The target is an archaeal protein containing an ArnR1-like winged helix-turn-helix domain. Its binding site is mostly helical, with hydrophobic side chains lying beside a run of acidic ones.

Target sequence: MARRTRLEVLSSILEICSGEGASKTRIVYQINLNFKNAGAYLKWLTDKGYLVKEGKMHKITPAGKEMLLDLKEICSILNIEEH

Starting nanobody sequence: QVQLVESGGGLVQPGGSLRLSCAASGFSDEGYSNTWVRQAPGKGPEWIATIFHDLFRIYADSTKGRFTISRDNAKNTLYLQMTSLKPEDTALYYCARFERSTKDRPPHPYRGPGTQVTVSS

The predicted pose of the binder on its target:
Amino acid sequence: MARRTRLEVLSSILEICSGEGASKTRIVYQINLNFKNAGAYLKWLTDKGYLVKEGKMHKITPAGKEMLLDLKEICSILNIEEH
Amino acid sequence: QVQLVESGGGLVQPGGSLRLSCAASGFSDEGYSNTWVRQAPGKGPEWIATIFHDLFRIYADSTKGRFTISRDNAKNTLYLQMTSLKPEDTALYYCARFERSTKDRPPHPYRGPGTQVTVSS
């Protein structure tokens, strides 16, 4: 059974990076990724402009907030796994 | 009236290819995202791919490298190009689209009835 889709992982990262932002280490711990995979996701999100890196903190951008909304809505179509 | 209608499914041998279409009508051309989902008999829905309003694309690991999502805004049509098909790809494939609330309407997910893909010798 596929546990987490890339879509779910991206949604979780953007959620964690909302507000004050999050370091790579916090992201790794909170969503249980290895550091290499977390780095790849963070590079993608930053390169696309969904995150901005300020020091060690990754913060969501306005474009990232729009993507997070889309991701959450798509996940709601797949809502069966949550209950 | 808003509609999504999938087509292009059918019976295909392992290793074969299919291109699925999802024709949209009644939608405004406002920023939206489109998604392909499949559901095999007796299983829950499985996310396959999404193309976002800014044309960024993401794919499920199970289909990465074999499936390509695209869309033609002039035709209001979403596509899923499938190659190297396997028996485990057998499922009902359907598209979904979110239209964001921009006025008095709340955001609403739309999905089509689906098109059957059967991969068998």

Residues are numbered sequentially along each chain, not by an antibody scheme. All structures here are predicted, and every change in binding is a model's assessment of them rather than a measurement.

At the start, the binder's framework residues Val37, Pro45 and Trp47 gather around target Leu78, while its Asp61 pairs with target Arg6. CDR2 covers target residues including Leu7, Trp44 and Met67, and CDR3 rests against target Glu73, Ile74 and Ile77. Each candidate is made from the baseline, the best design so far, and compared with it.

Candidate 1 changes aspartate 54 to asparagine in CDR2, with phenylalanine 98 to valine and lysine 103 to serine in CDR3, and is computed to be neutral. Asn54 keeps the hydrogen bond to target Tyr50, so that bond needs no charge. Val98 gives up target Ile74 and Ile77, although binder Ala96 now meets Ile77. Position 103 has no steady contact either way. The starting design remains the baseline.

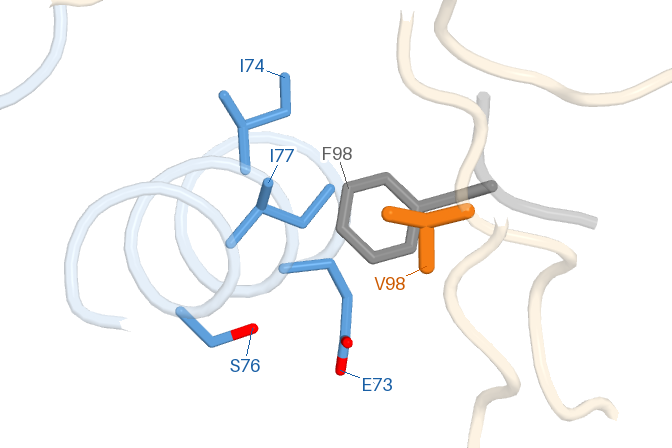
Phenylalanine 98 to valine near target Glu73, Ile74 and Ile77, with the old side chain gray, the new one orange and target residues blue. Here and below, any dashes link polar atoms that lie close in one sampled model; the text counts only contacts that most of the models share.

Candidate 2 combines glycine 31 to arginine in CDR1 with phenylalanine 56 to valine in CDR2. The pair is computed to be strongly favorable. Where glycine made no steady contact, Arg31 forms a salt bridge with target Glu66. The smaller Val56 stays against target Trp44 and Lys48 but releases Tyr50 and Met67. The new charge pair plausibly helps, though the two effects cannot be separated. Both substitutions enter the baseline.

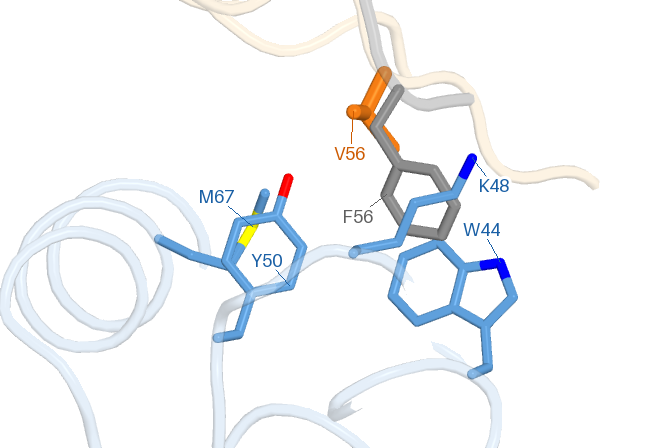
Phenylalanine 56 to valine beside target Trp44, Lys48, Tyr50 and Met67.

In candidate 3, serine 28 to threonine in CDR1 and phenylalanine 98 to valine are computed to make little difference. Position 28 has no steady partner before or after. Val98 keeps target Glu73 and loses Ile77, which suggests that the ring's reach is dispensable. Neither substitution is kept.

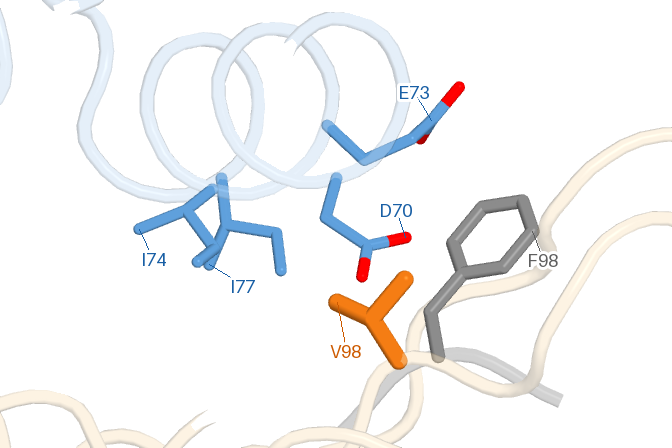
Phenylalanine 98 to valine near target Glu73 and Ile77, with the old binder laid onto the new pose.

Tyrosine 59 to histidine in CDR2 and arginine 100 to tyrosine in CDR3 make candidate 4, which is computed to be unfavorable. The hydrogen bond from position 59 to target Arg6 uses the backbone and survives. Arg100, however, lay against target Leu69 and formed salt bridges with Asp70 and Glu73, whereas uncharged Tyr100 only rests on target Glu66. Lost charge pairing is the likelier cost.

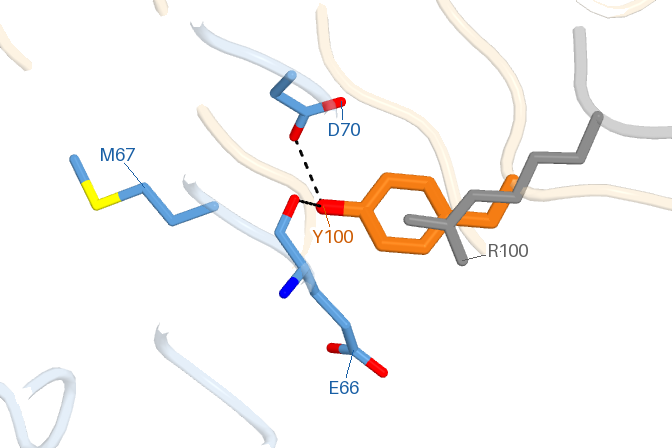
Arginine 100 to tyrosine near target Glu66, Met67 and Asp70, with the old binder laid onto the new pose.

Candidate 5, serine 33 to arginine in CDR1 with histidine 53 to tryptophan in CDR2, is computed to be strongly unfavorable. Arg33 turns a hydrogen bond with target Asp70 into a salt bridge. Trp53 loses both the histidine's hydrogen bond to Asp70 and its contact with target Glu66, and packing on target Leu71 and Glu73 also suffers. Two bulky replacements may crowd this part of the helix.

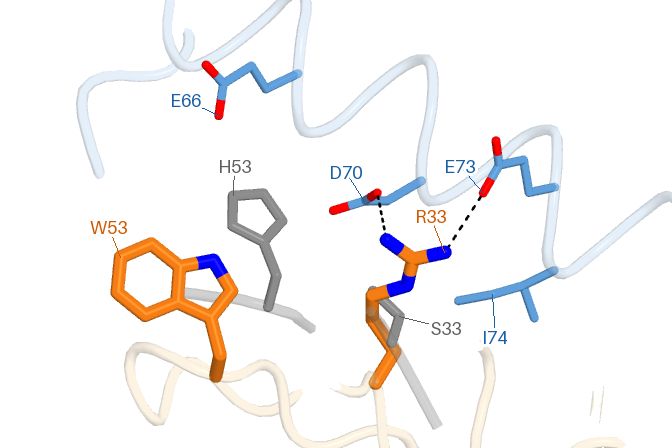
Serine 33 to arginine and histidine 53 to tryptophan beside target Glu66 and Asp70.

For candidate 6, arginine 31 to aspartate and arginine 100 to lysine, the computed result is unfavorable. Neither new residue holds a steady contact, so their salt bridges to target Glu66, Asp70 and Glu73 are gone. Aspartate brings like charge to an acidic surface. Lysine keeps the positive charge, but may lack the reach and multiple hydrogen bonding directions of arginine.

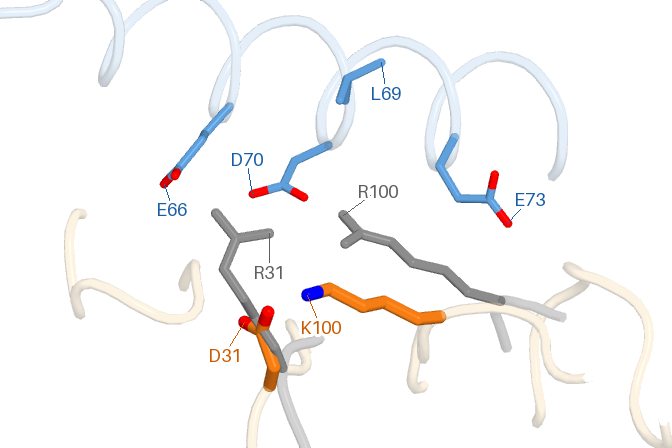
Arginine 100 to lysine and arginine 31 to aspartate near target Glu66, Asp70 and Glu73.

Candidate 7 carries phenylalanine 52 to methionine in CDR2, with arginine 100 to isoleucine and proline 109 to tyrosine in CDR3. It is computed to be level with the baseline, which stands. Met52 still covers target Met67 and Asp70, trading Leu71 for Ile74. Ile100 cannot form salt bridges, but new polar contacts may compensate: binder Arg31 with target Asp70, binder Ser101 with target Glu73, and Tyr109 with target Glu81.

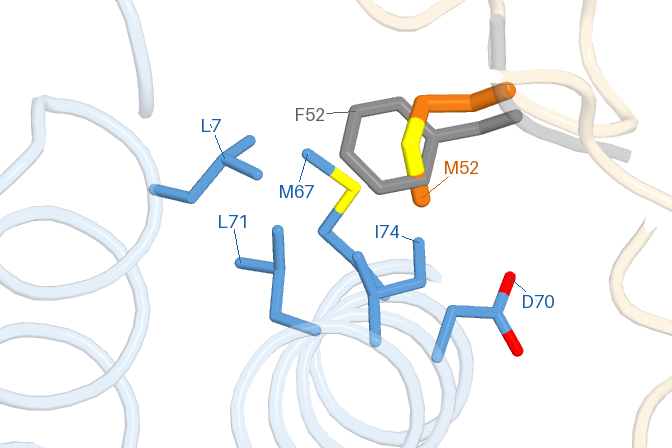
Phenylalanine 52 to methionine among target Met67, Asp70, Leu71 and Ile74.

Valine 56 to tyrosine, tyrosine 59 to arginine and arginine 100 to tyrosine, together in candidate 8, are computed to be strongly unfavorable. The model cannot place this binder reliably, so there are no new contacts to interpret. Removing the Arg100 salt bridges may contribute.

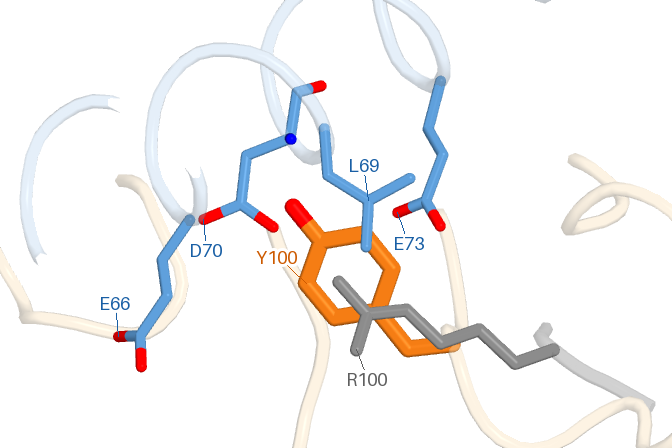
Arginine 100 to tyrosine near target Leu69, Asp70 and Glu73, with the variant laid onto the baseline pose.

Candidate 9 changes arginine 31 to lysine, histidine 53 to phenylalanine and valine 56 to aspartate, and is computed to be markedly unfavorable. Lys31 does not maintain the bridge to target Glu66. Phe53 still touches that residue but has no polar group to offer target Asp70. Asp56 gains a salt bridge with target Lys48, apparently too little to offset these losses.

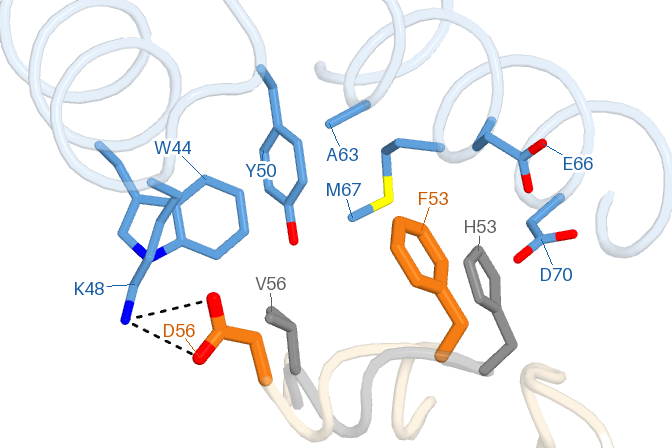
Valine 56 to aspartate and histidine 53 to phenylalanine near target Trp44, Lys48, Glu66 and Asp70.

With phenylalanine 52 to leucine, aspartate 54 to asparagine and proline 109 to asparagine, candidate 10 is computed to be unfavorable. Leu52 keeps target Met67 but loses Asp70 and Leu71, and Asn109 keeps target Ile77 but loses Ile80. Asn54 again bonds to target Tyr50. Thinner packing and a polar amide against isoleucine are possible causes, neither tested alone.

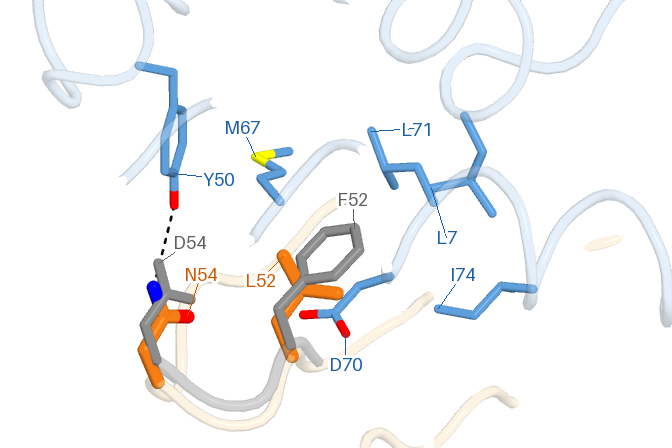
Phenylalanine 52 to leucine and aspartate 54 to asparagine beside target Tyr50, Met67 and Leu71.

Candidate 11 brings serine 33 to arginine, phenylalanine 98 to tyrosine and proline 109 to arginine, a set computed to be unfavorable. Arg33 bridges to target Asp70, Tyr98 adds target Ile74, and Arg109 retains target Ile77 without Ile80. The contacts, mostly gains, do not explain the result well, although a charge at 109 may suit its hydrophobic neighbor poorly.

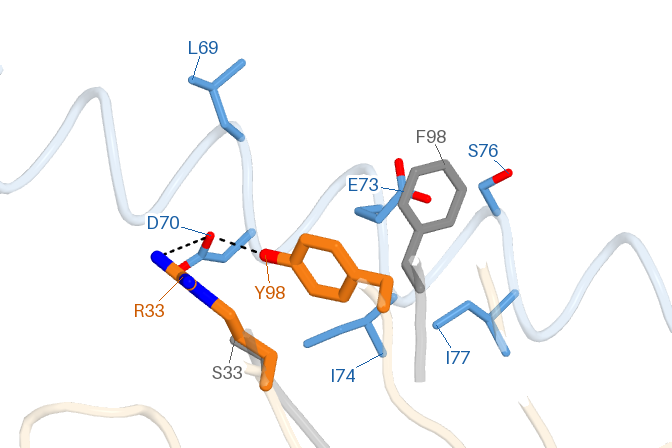
Phenylalanine 98 to tyrosine and serine 33 to arginine near target Asp70, Glu73, Ile74 and Ile77.

In candidate 12, the CDR2 substitutions threonine 50 to valine, histidine 53 to tyrosine and aspartate 54 to isoleucine are computed to be strongly unfavorable. Val50 only grazes target Ile74, where threonine sat firmly. Tyr53 loses the hydrogen bond to target Asp70, and Ile54 the one to target Tyr50. The loop seems to surrender polar contacts without gaining close packing.

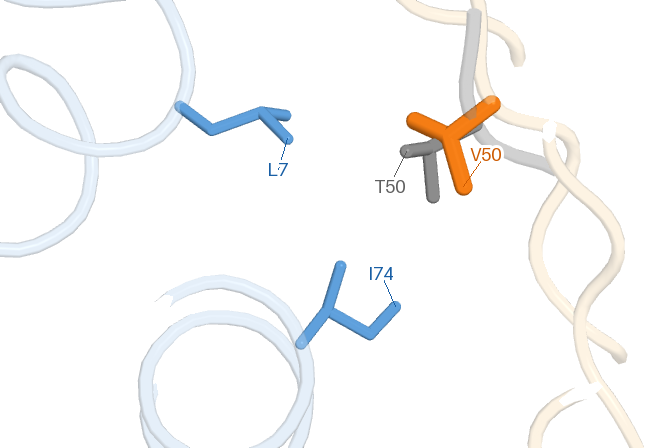
Threonine 50 to valine beside target Leu7 and Ile74.

Phenylalanine 52 to glycine, valine 56 to tyrosine and arginine 100 to serine give candidate 13, computed to be highly unfavorable. Tyr56 reaches target Tyr50 and Met67 at the expense of Lys48. Gly52 and Ser100 make no steady contacts, so the target helix around Asp70 loses packing and charge pairing at once, a plausible source of the decline.

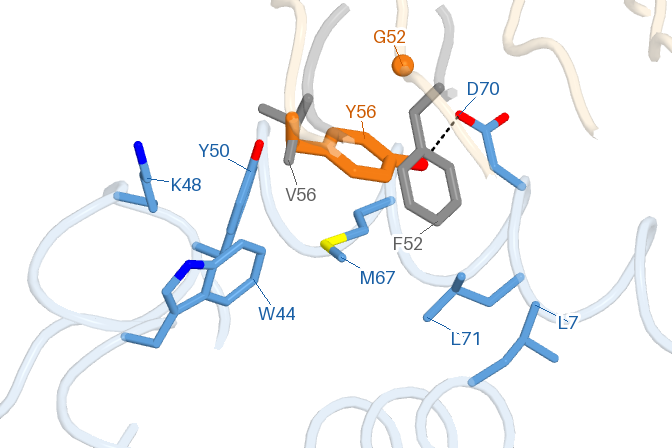
Valine 56 to tyrosine and phenylalanine 52 to glycine near target Trp44, Tyr50, Met67 and Leu71.

Candidate 14 pairs phenylalanine 52 to alanine with proline 109 to phenylalanine and is computed to be neutral, leaving the baseline unchanged. Ala52 touches only target Met67, and Phe109 only target Ile77. A new backbone hydrogen bond between binder His53 and target Asp70 may compensate. Since candidate 10 loses the same packing, that loss alone is unlikely to explain its decline.

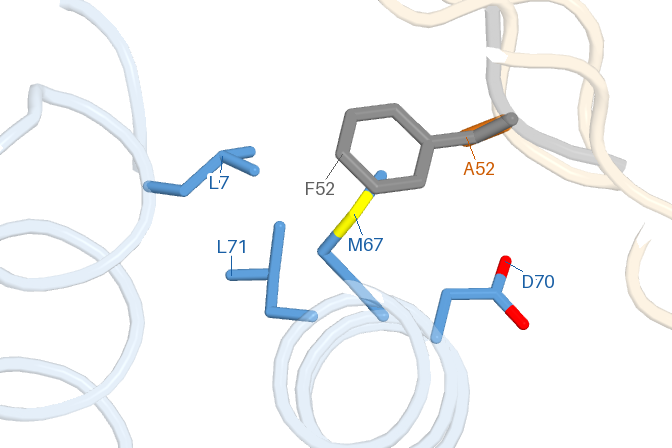
Phenylalanine 52 to alanine beside target Met67, Asp70 and Leu71.

For candidate 15, phenylalanine 98 to valine with proline 109 to tyrosine, essentially no change is computed. Val98 leaves target Ile77 and touches Asp70 and Glu73, while Tyr109 covers target Glu73 and Ile77. The same stretch of helix thus stays covered, which may explain the tie. The baseline stands.

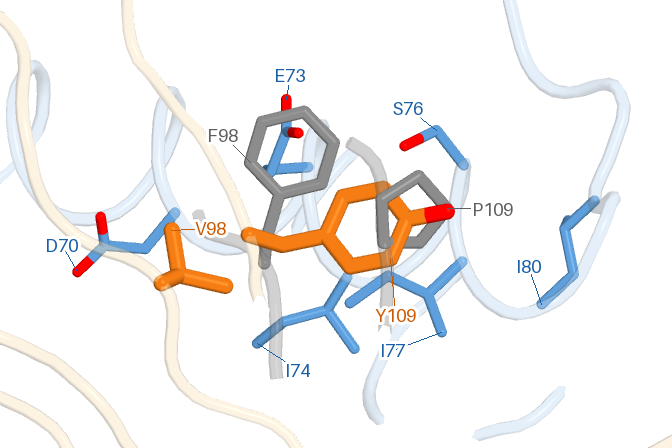
Phenylalanine 98 to valine and proline 109 to tyrosine along target Asp70, Glu73, Ile77 and Ile80.

Candidate 16, phenylalanine 52 to tryptophan with histidine 53 to arginine, is computed to be strongly unfavorable. Trp52 keeps the old contacts and adds target Ile74. Arg53, despite its complementary charge, merely brushes target Glu66 and loses the bond to Asp70. Together with candidates 5, 9 and 12, this suggests that position 53 suits a compact polar ring.

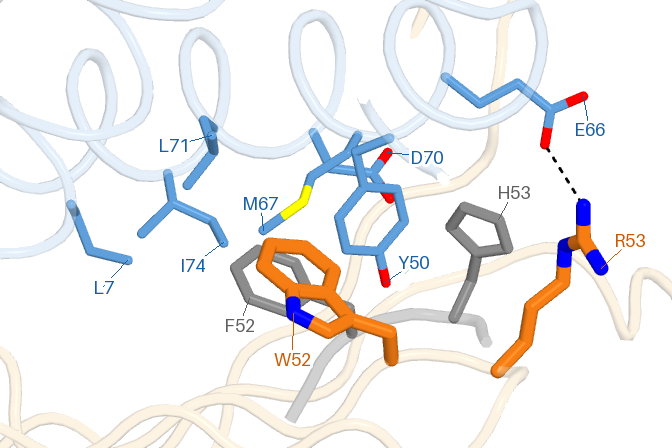
Phenylalanine 52 to tryptophan and histidine 53 to arginine near target Glu66, Met67, Asp70 and Ile74.

Candidate 17 changes aspartate 104 to glycine, arginine 105 to leucine and proline 109 to tyrosine, all in CDR3, and is computed to be favorable. Positions 104 and 105 have no steady target contact before or after. Tyr109 lies on target Ile77 without reaching Ile80, and binder Arg100 gains a bridge to target Glu66. Both features also occur in neutral candidate 15, so the contacts leave the gain unexplained, and altered loop shape is one possibility. All three substitutions join the baseline.

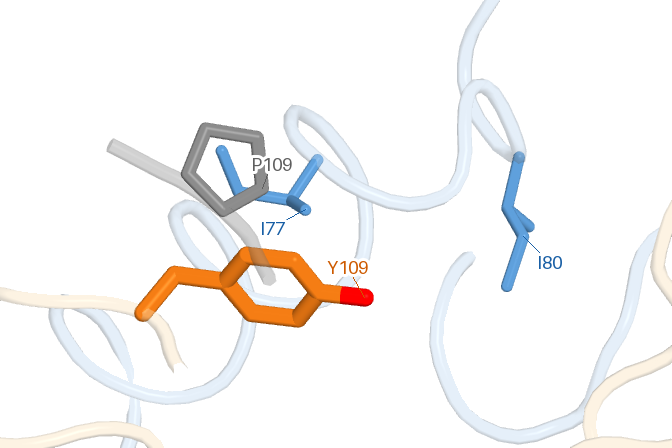
Proline 109 to tyrosine beside target Ile77 and Ile80.

In candidate 18, threonine 35 to tyrosine in CDR1, threonine 50 to asparagine and arginine 100 to histidine are computed to be strongly unfavorable. Tyr35 meets target Ile74 more closely, while Asn50 only skims it. His100 keeps target Leu69 and hydrogen bonds to Asp70, but the salt bridges to Glu66 and Asp70 vanish. Binder Phe98 also leaves target Ile74 and Ile77, perhaps displaced by the new tyrosine.

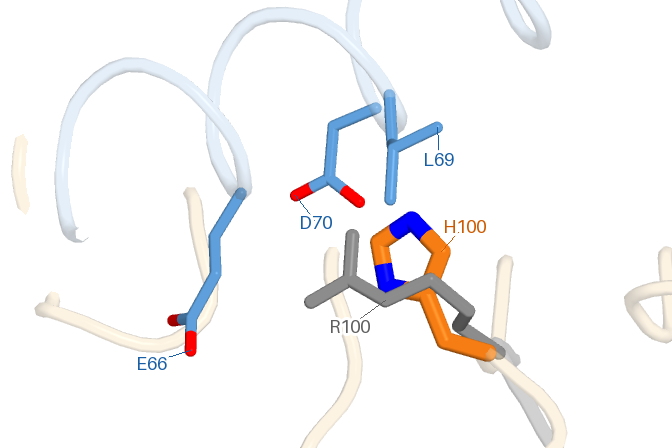
Arginine 100 to histidine near target Glu66, Leu69 and Asp70.

The best design is therefore candidate 17, whose predicted binding is far more favorable than that of the start. It carries glycine 31 to arginine, phenylalanine 56 to valine, aspartate 104 to glycine, arginine 105 to leucine and proline 109 to tyrosine.

Final sequence: QVQLVESGGGLVQPGGSLRLSCAASGFSDERYSNTWVRQAPGKGPEWIATIFHDLVRIYADSTKGRFTISRDNAKNTLYLQMTSLKPEDTALYYCARFERSTKGLPPHYYRGPGTQVTVSS

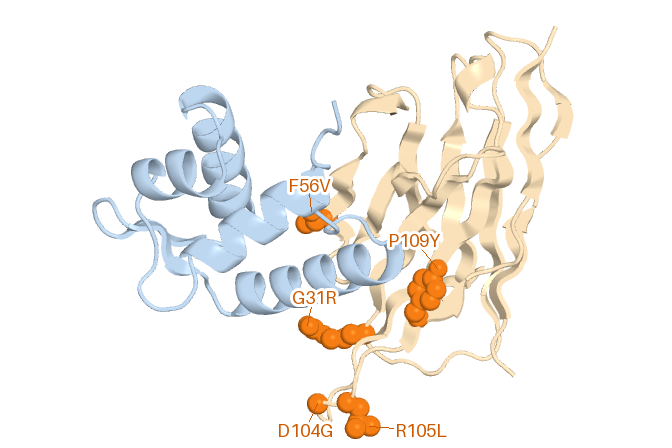
The final complex, with the target pale blue, the binder pale orange and the side chains that differ from the start as orange spheres.

The predictions favor a binder that meets the target's acidic Glu66 and Asp70 with arginines at 31 and 100, contacts that lysine does not reproduce. They also favor hydrophobic cover from binder Val37, Trp47 and Ile58 over target Leu7, Leu10 and Leu78, from Val56 over target Trp44, and from Phe52, Phe98 and Tyr109 along the helix between target Met67 and Ile77. Polar links complete the interface, from binder Asp54 to target Tyr50 and from binder Asp61 and the Tyr59 backbone to target Arg6. In the combinations tried, position 52 tolerates methionine or alanine, 98 valine, and 109 proline or an aromatic ring.

The predictions disfavor arginine at 33, glycine at 52, and removal of the arginine salt bridges without replacement contacts. They also argue for keeping His53: although it is not among the final design's steady contacts, every candidate that replaces it is computed to be strongly unfavorable. Because the substitutions always come in groups, each of these preferences is an inference.